The starting design is an 80-residue helical minibinder that rests its first two helices against an FtsK gamma domain-containing protein from Sphingomonadaceae.

Target: MKGDSQSDRTVMHANRIAMARDLVTKSRSGSTNRLARELGIQYAYARRIMQDLEESGLVSAPDKRGARTVASCVSVSEK

Starting design: MSEEEIIDILEEIANQFINDAEEEPEISLSTFLRMMDDAFREMGEDVKDNARLRRRLRRIKRRAVRRLRRIYRRLRRRLQ

This is the structural model for those sequences.
Amino acid sequence: MKGDSQSDRTVMHANRIAMARDLVTKSRSGSTNRLARELGIQYAYARRIMQDLEESGLVSAPDKRGARTVASCVSVSEK
Amino acid sequence: MSEEEIIDILEEIANQFINDAEEEPEISLSTFLRMMDDAFREMGEDVKDNARLRRRLRRIKRRAVRRLRRIYRRLRRRLQ
């Protein structure tokens, strides 16, 4: 389902976000490097994806060592 | 982006690789070295015209490589 329009790029990005969410949840790892490795994407792109996951509440902000924790339950919507 | 912001990001990248190696020792050293080289190359595009920043980047990367090798020397017996 790949096309030539910008909407196809948006769908492709959304698919990568969904794959990232699944990978982070299954691995329980907040590692940006692991995400880049597992998805076969560049580090800079993985870093942007991790920022999106942080904004949605799946992972914490990075600590001083760059480590992030993964939320135990992703179905909490009111907090 | 300022020079200090770029350096802070490069230091963060190095620390993330060190943390990953400690948490996933089953991944080979060569795999982590390749990924680290790629990440520094990607982020280093902002500094390719600045010889002073390129030297700082290389120093940060070299230090991270030494730390990564030290971790793997301690953990290599776990792969036997």
């Amino acid at each position: 389902m790949k096309g030539d329009s910008q909407s196809d790029r948006t769908v492709m990005h959304a698919n990568r976000i969904a794959m990232a969410r699944d990978l982070v949840t299954k691995s329980r790892s907040g590692s940006t490097n692991r995400l880049a490795r597992e998805l076969g994407i560049q580090y800079a792109y993985a870093r942007r994806i991790m920022q999106d996951l942080e904004e949605s509440g799946l992972v914490s902000a990075p600590d001083k060592r760059g480590a992030r924790t993964v939320a135990s339950c992703v179905s909490v919507s009111e907090k | 982006m300022s020079e200090e912001e770029i350096i802070d990001i490069l230091e963060e990248i190095a620390n993330q690789f060190i943390n990953d190696a400690e948490e996933e020792p089953e991944i080979s050293l060569s795999t982590f070295l390749r990924m680290m080289d790629d990440a520094f190359r990607e982020m280093g595009e902002d500094v390719k015209d600045n010889a002073r920043l390129r030297r700082r980047l290389r120093r940060i990367k070299r230090r991270a490589v030494r730390r990564l090798r030290r971790i793997y020397r301690r953990l290599r017996r776990r792969l036997q």

The binder's Gln16 hydrogen-bonds to target Tyr43, and its Asp20 to target Ser31 and Asn33, while Glu12 and Glu24 form salt bridges with target arginines. However believable, all structures and binding effects here are computed, not measured. Each mutant is built on the template, the best design so far, and residues are the binder's unless marked as the target's.

## Mutant 1

Up, down, or flat: binding after p.Phe17Tyr and p.Met35Tyr? Down, by prediction. In the template, Phe17 lies against target Asn33 and Met35 against target Arg37. The mutant has no reliable placement; perhaps one tyrosine is too bulky or polar for its site.

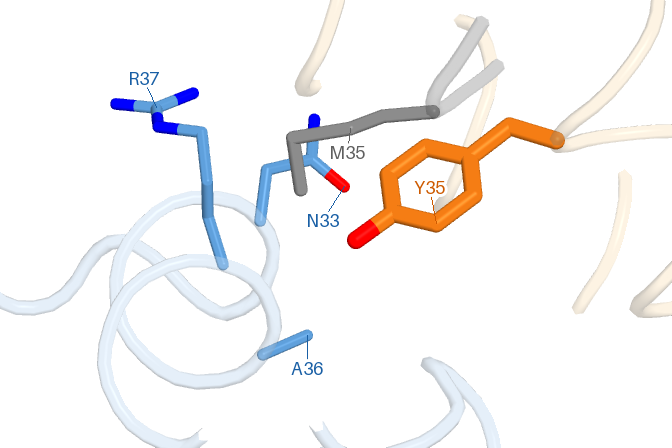
The p.Met35Tyr site by target Asn33 and Arg37, with the old side chain gray, the new orange and target residues blue. Each close-up shows one of several predicted models, with close polar atoms joined by dashes; a bond that most other predictions lack is treated as absent in the text.

## Mutant 2

Do p.Met1Pro, p.Ile13Val, p.Ile27Val and p.Met35Asn weaken or strengthen the grip? They strengthen the predicted grip greatly, and this becomes the template. Val13 keeps target Tyr43 and adds target Arg47, while Asn35 gives up methionine's packing on target Arg37. Positions 1 and 27 still make little or no contact.

Elsewhere, Gln16, Phe17 and Asn19 gain packing on target Pro62, Tyr43 and Gly66, respectively. Smaller side chains may let the helices settle better, though no single mutation can be credited.

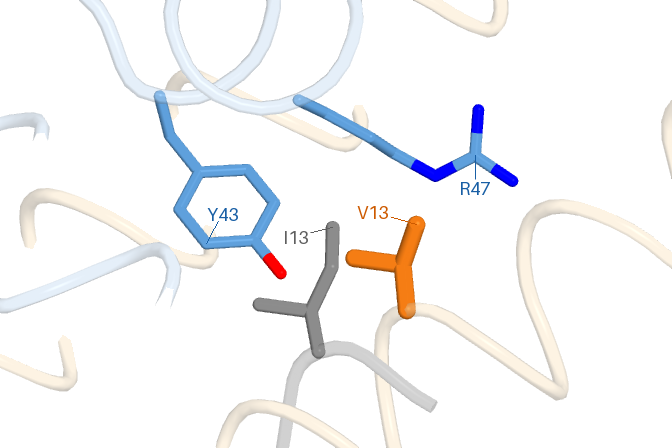
The p.Ile13Val site by target Tyr43 and Arg47.

## Mutant 3

We need a binder at least as good as the template. Does p.Val13Trp with p.Gln16Thr clear that bar? No, it is predicted to fall far short, with no dependable pose. Both original residues meet target Tyr43: tryptophan may crowd it, and threonine may not reach its hydroxyl.

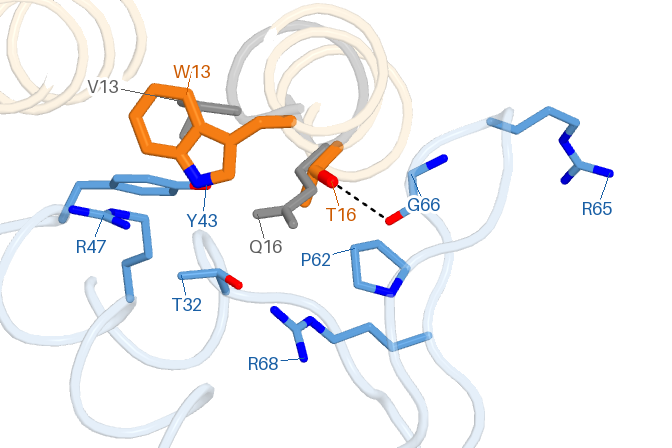
The p.Gln16Thr and p.Val13Trp sites by target Tyr43, Arg47 and Pro62.

## Mutant 4

With p.Asn15Ser, p.Asp20Lys, p.Phe32Tyr and p.Glu42Leu, binding stays about equal: true or false? False; modelled binding is far worse, and the pose uncertain. Asp20 hydrogen-bonds to target Ser31 and to the backbone of target Thr32 and Asn33. Lysine cannot accept such bonds, making it a likely culprit.

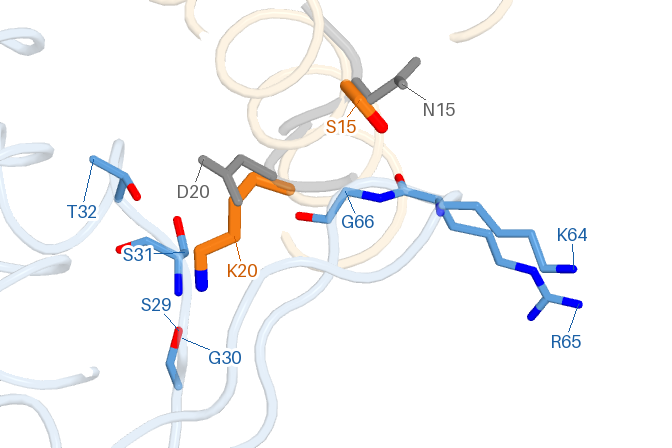
The p.Asp20Lys and p.Asn15Ser mutations overlaid on the template pose, by target Ser31, Thr32 and Arg65.

## Mutant 5

Is binding up, down, or flat after p.Gln16His, p.Glu23Ser, p.Val27Gln and p.Glu42Asn? Sharply down, as computed, without a trustworthy pose. Hydrogen bonds from Gln16 to target Tyr43 and from Glu23 to target Ser29 may both suffer.

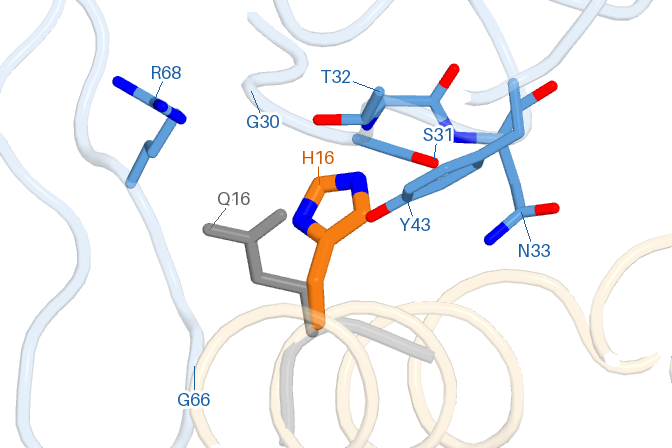
The p.Gln16His mutation overlaid on the template pose, by target Thr32 and Tyr43.

## Mutant 6

Would you say p.Glu24Asn with p.Met43Leu loosens or tightens the hold? It loosens the predicted hold greatly. Glu24 pairs with target Arg34 and Arg37, and Met43 leans on target Arg47. Asparagine removes a charge and leucine shortens the reach, but no clear pose emerges to show which matters.

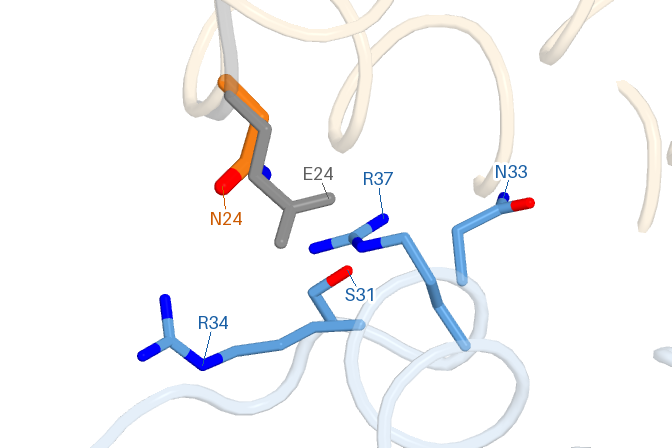
The p.Glu24Asn mutation overlaid on the template pose, by target Arg34 and Arg37.

## Mutant 7

Does a mutant with p.Gln16Gly, p.Phe32Tyr, p.Ala39Asp and p.Glu42Asp at least match the template? No, its expected binding is far weaker and its placement unresolved. Glycine removes the side chain bonded to target Tyr43 and may loosen the helix, while Asp39 puts charge where alanine touches that same ring.

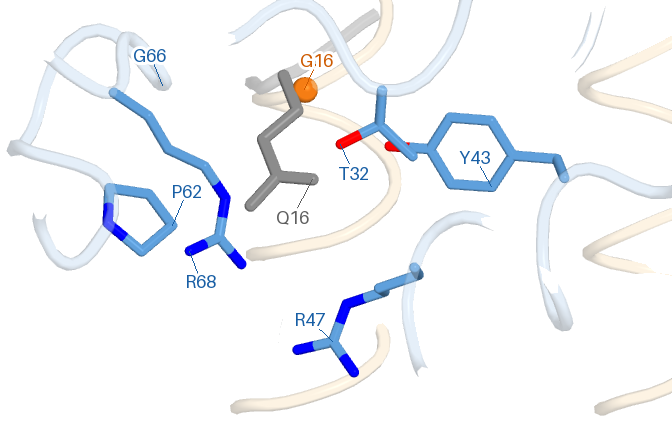
The p.Gln16Gly mutation overlaid on the template pose, by target Tyr43 and Pro62.

## Mutant 8

True or false: p.Ile9Gly with p.Asn35Gln binds much like the template? False; it is predicted to bind far worse. Gln35 gains hydrogen bonds to target Asn33 and Arg37, yet Asp20 loses its bond to the backbone of target Asn33, and Gln16 and Asn19 lose packing. Position 9 still only grazes target Arg47. New bonds need not mean a better interface.

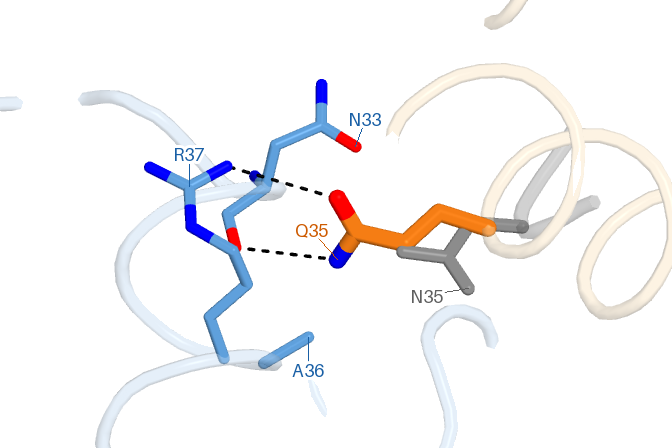
The p.Asn35Gln site by target Asn33 and Arg37.

## Mutant 9

Up, down, or flat after p.Asn19Asp and p.Asn35Thr? Predicted binding goes down. Asp19 abandons asparagine's contacts with target Gly66 and Ala67, while Thr35 settles against target Arg37. The binder shifts and Glu12 loses its salt bridge to target Arg47, which may contribute.

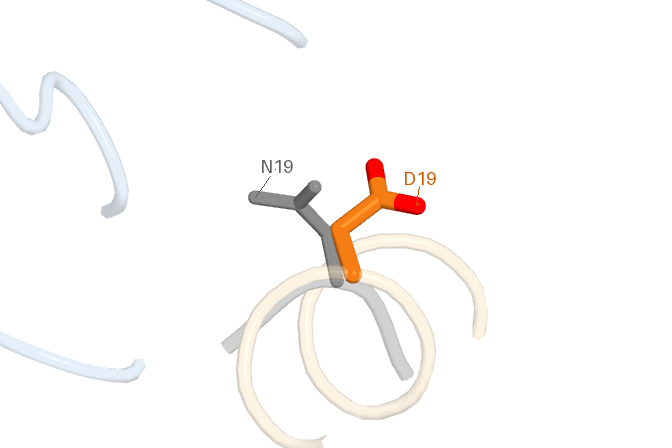
The p.Asn19Asp site, with the old binder overlaid on the new pose and no target residue near enough to draw.

## Mutant 10

Is the grip weaker or stronger with p.Val13Ile, p.Phe32Ile, p.Asn35Met and p.Glu45Leu? Far weaker, by computation. In a shifted pose, Ile13 loses target Arg47, Ile32 loses target Asn33, and Met35 returns to target Arg37; position 45 stays clear. The two reversions may undo the earlier improvement in fit.

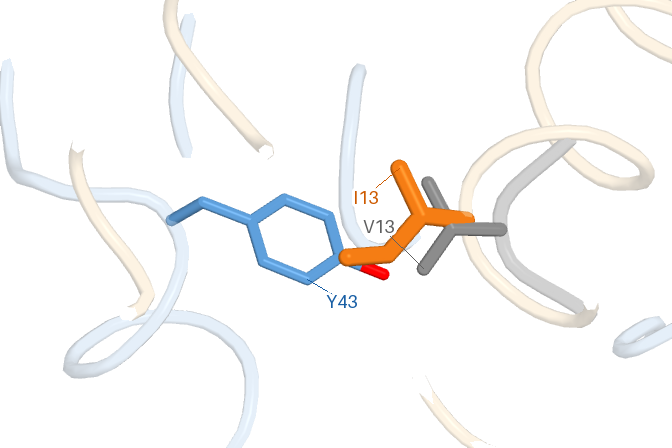
The p.Val13Ile site by target Tyr43, with the old binder overlaid on the new pose.

## Mutant 11

Does p.Phe17Met with p.Phe32His meet the template's standard? No, the prediction falls well below it and offers no firm pose. Both phenylalanines press on target Asn33, and Phe17 also on target Tyr43. A flexible chain and a smaller polar ring may supply that surface poorly.

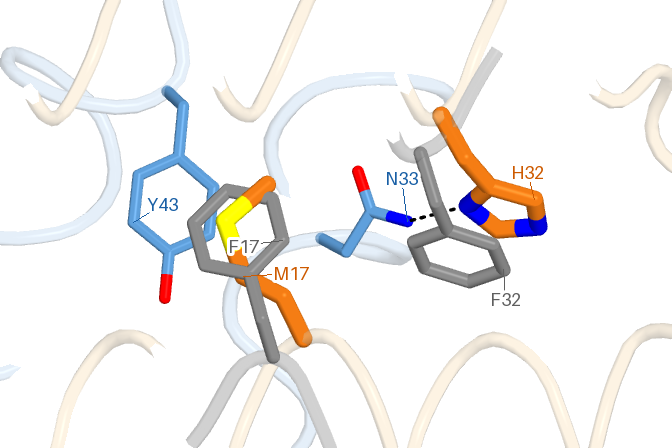
The p.Phe17Met and p.Phe32His sites by target Asn33 and Tyr43.

## Mutant 12

Binding is about unchanged by p.Glu23Ala, p.Phe32Ala and p.Asn35Asp: true or false? False; computed binding is much worse. The alanines forfeit Glu23's hydrogen bond to target Ser29 and Phe32's packing on target Asn33. Asp35 merely brushes target Arg37, despite their opposite charges.

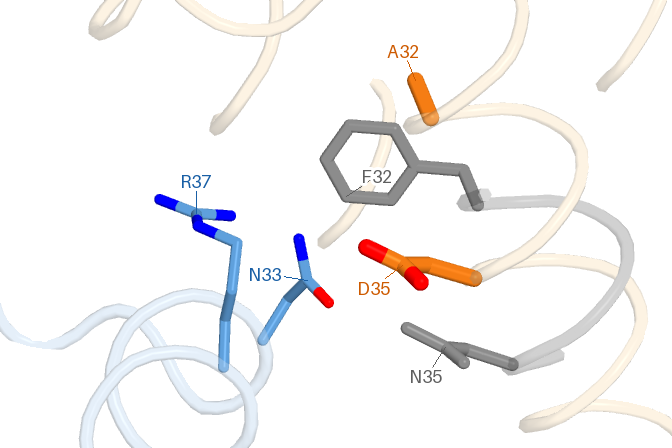
The p.Asn35Asp and p.Phe32Ala sites by target Asn33 and Arg37.

## Mutant 13

Does binding rise, fall, or hold after p.Val13Ile, p.Asp20His and p.Glu23Ser? It is predicted to fall steeply, leaving the pose in doubt. Histidine probably cannot reproduce Asp20's bonds around target Ser31 and Asn33, and serine may not reach target Ser29.

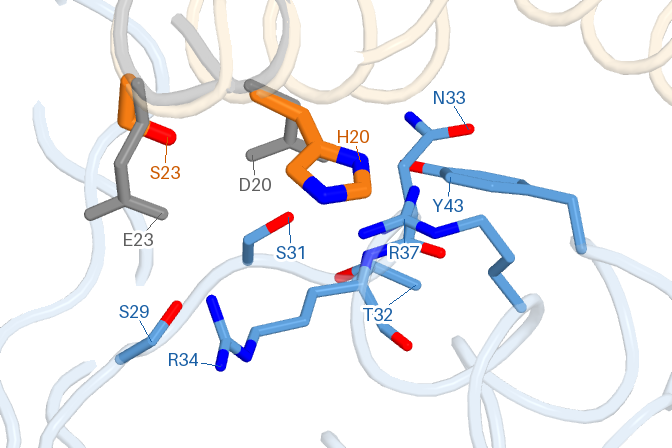
The p.Asp20His and p.Glu23Ser mutations overlaid on the template pose, by target Ser29, Ser31 and Asn33.

## Mutant 14

Do p.Glu24Asn, p.Phe32Asn and p.Met43Leu weaken or strengthen the grip? They weaken the modelled grip severely, and no convincing pose appears. This repeats mutant 6 and also removes the ring beside target Asn33, so the causes remain entangled.

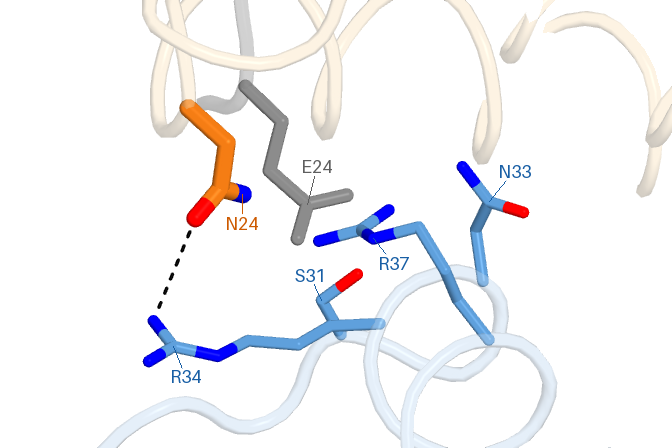
The p.Glu24Asn site by target Arg34 and Arg37.

## Mutant 15

With the template as the bar, do p.Ile9Tyr, p.Val27Leu and p.Met43Phe clear it? No, predicted binding falls short. From formerly marginal positions, Tyr9 hydrogen-bonds to target Arg47 and Leu27 nestles against target Asn33, Arg34 and Arg37. But Phe43 loses contact, and the salt bridges from Glu12 to target Arg47 and Glu24 to target Arg37 break, perhaps outweighing the gains.

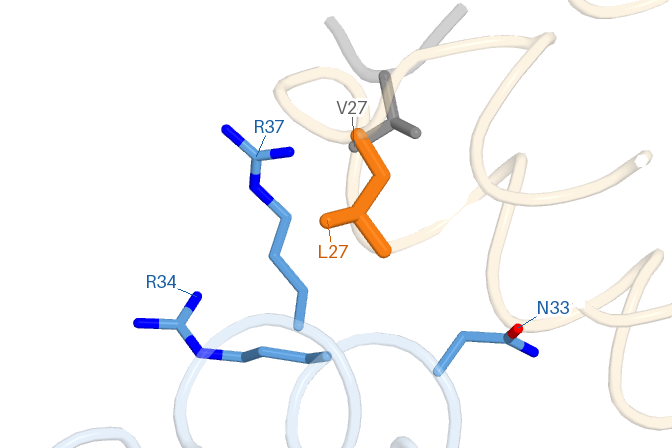
The p.Val27Leu site by target Asn33, Arg34 and Arg37.

## Mutant 16

True or false: p.Asn15Leu with p.Arg78Ala binds about as well as the template? False; it is predicted to bind better, and becomes the template. Leu15, like asparagine, only skims target Lys64, Arg65 and Gly66, and position 78 makes no lasting contact. The contacts do not explain the gain, though both new residues suit helices.

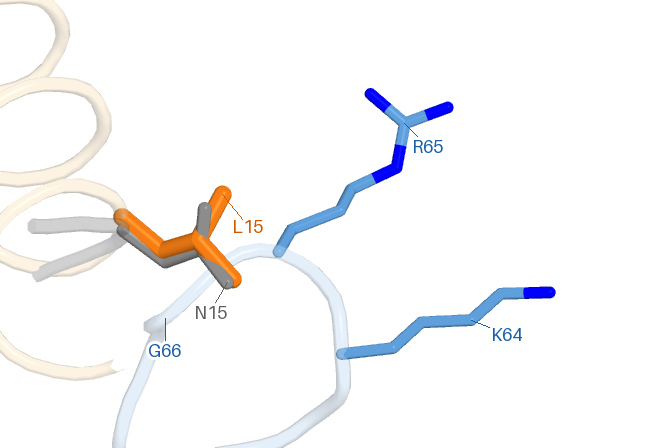
The p.Asn15Leu site by target Lys64, Arg65 and Gly66.

## Mutant 17

Up, down, or flat: binding after p.Gln16Asp, p.Glu24Asn and p.Asp46Leu? Up, by prediction, and all three enter the template. Asp16 keeps the bond to target Tyr43 and adds bonds to target Ser31 and the backbone of target Thr32 and Asn33, previously Asp20's partners. A target helix begins there, and its exposed backbone amides should suit a carboxylate.

Asn24 gives up glutamate's salt bridges, but Asp20 now pairs with target Arg37, possibly compensating. Leu15 gains packing on target Arg65 and Gly66, while position 46 remains outside the interface.

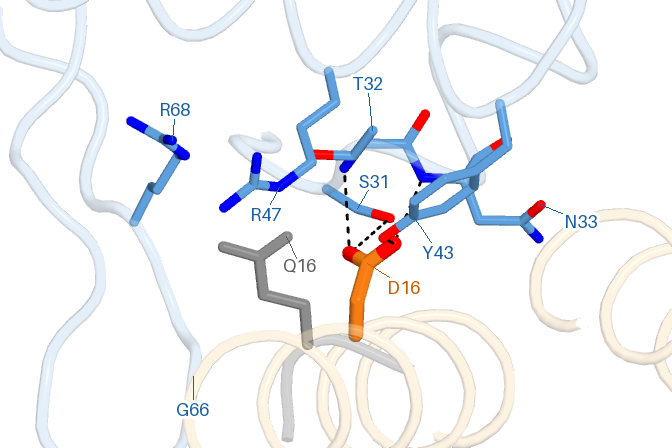
The p.Gln16Asp site by target Ser31, Thr32, Asn33 and Tyr43.

## Mutant 18

Does p.Asp20Pro with p.Glu42Leu loosen or tighten the hold? It loosens the expected hold greatly, with no credible pose. Asp20 bonds to target Asn33, Arg34 and Arg37, and Glu42 to the backbone of target Tyr43 and Ala44. Neither new side chain can hydrogen-bond, and proline may also kink the first helix.

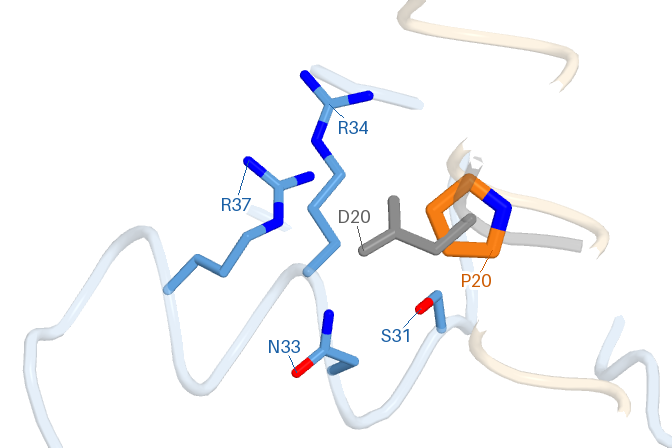
The p.Asp20Pro mutation overlaid on the template pose, by target Asn33, Arg34 and Arg37.

## What the target wants

The best design is mutant 17, predicted to bind far better than the start: PSEEEIIDILEEVALDFINDAEENPEVSLSTFLRNMDDAFREMGELVKDNARLRRRLRRIKRRAVRRLRRIYRRLRRALQ

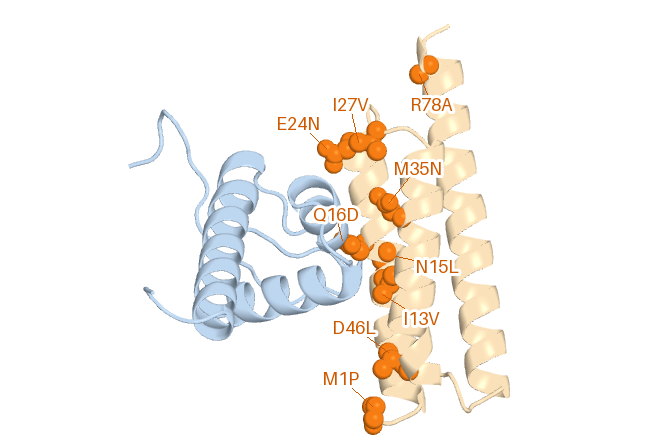
The final complex, with the target pale blue, the binder pale orange and side chains that differ from the start as orange spheres.

The predictions favor well-placed acidic side chains: Asp16 and Asp20 around target Ser31 through Arg37, Glu42 at the backbone of target Tyr43 and Ala44, and Glu12 beside target Arg47. They favor nonpolar packing around target Tyr43 from small Val13 and Ala39 and aromatic Phe17, with Leu15 and neutral Asn19 along the target loop containing Arg65.

They also favor keeping Phe32, Asn35 and Met43, and avoiding extra bulk at 13 or 35, glycine in the first helix, and lysine, histidine or proline at 20. Because every mutant carries several mutations, each of these preferences remains an inference.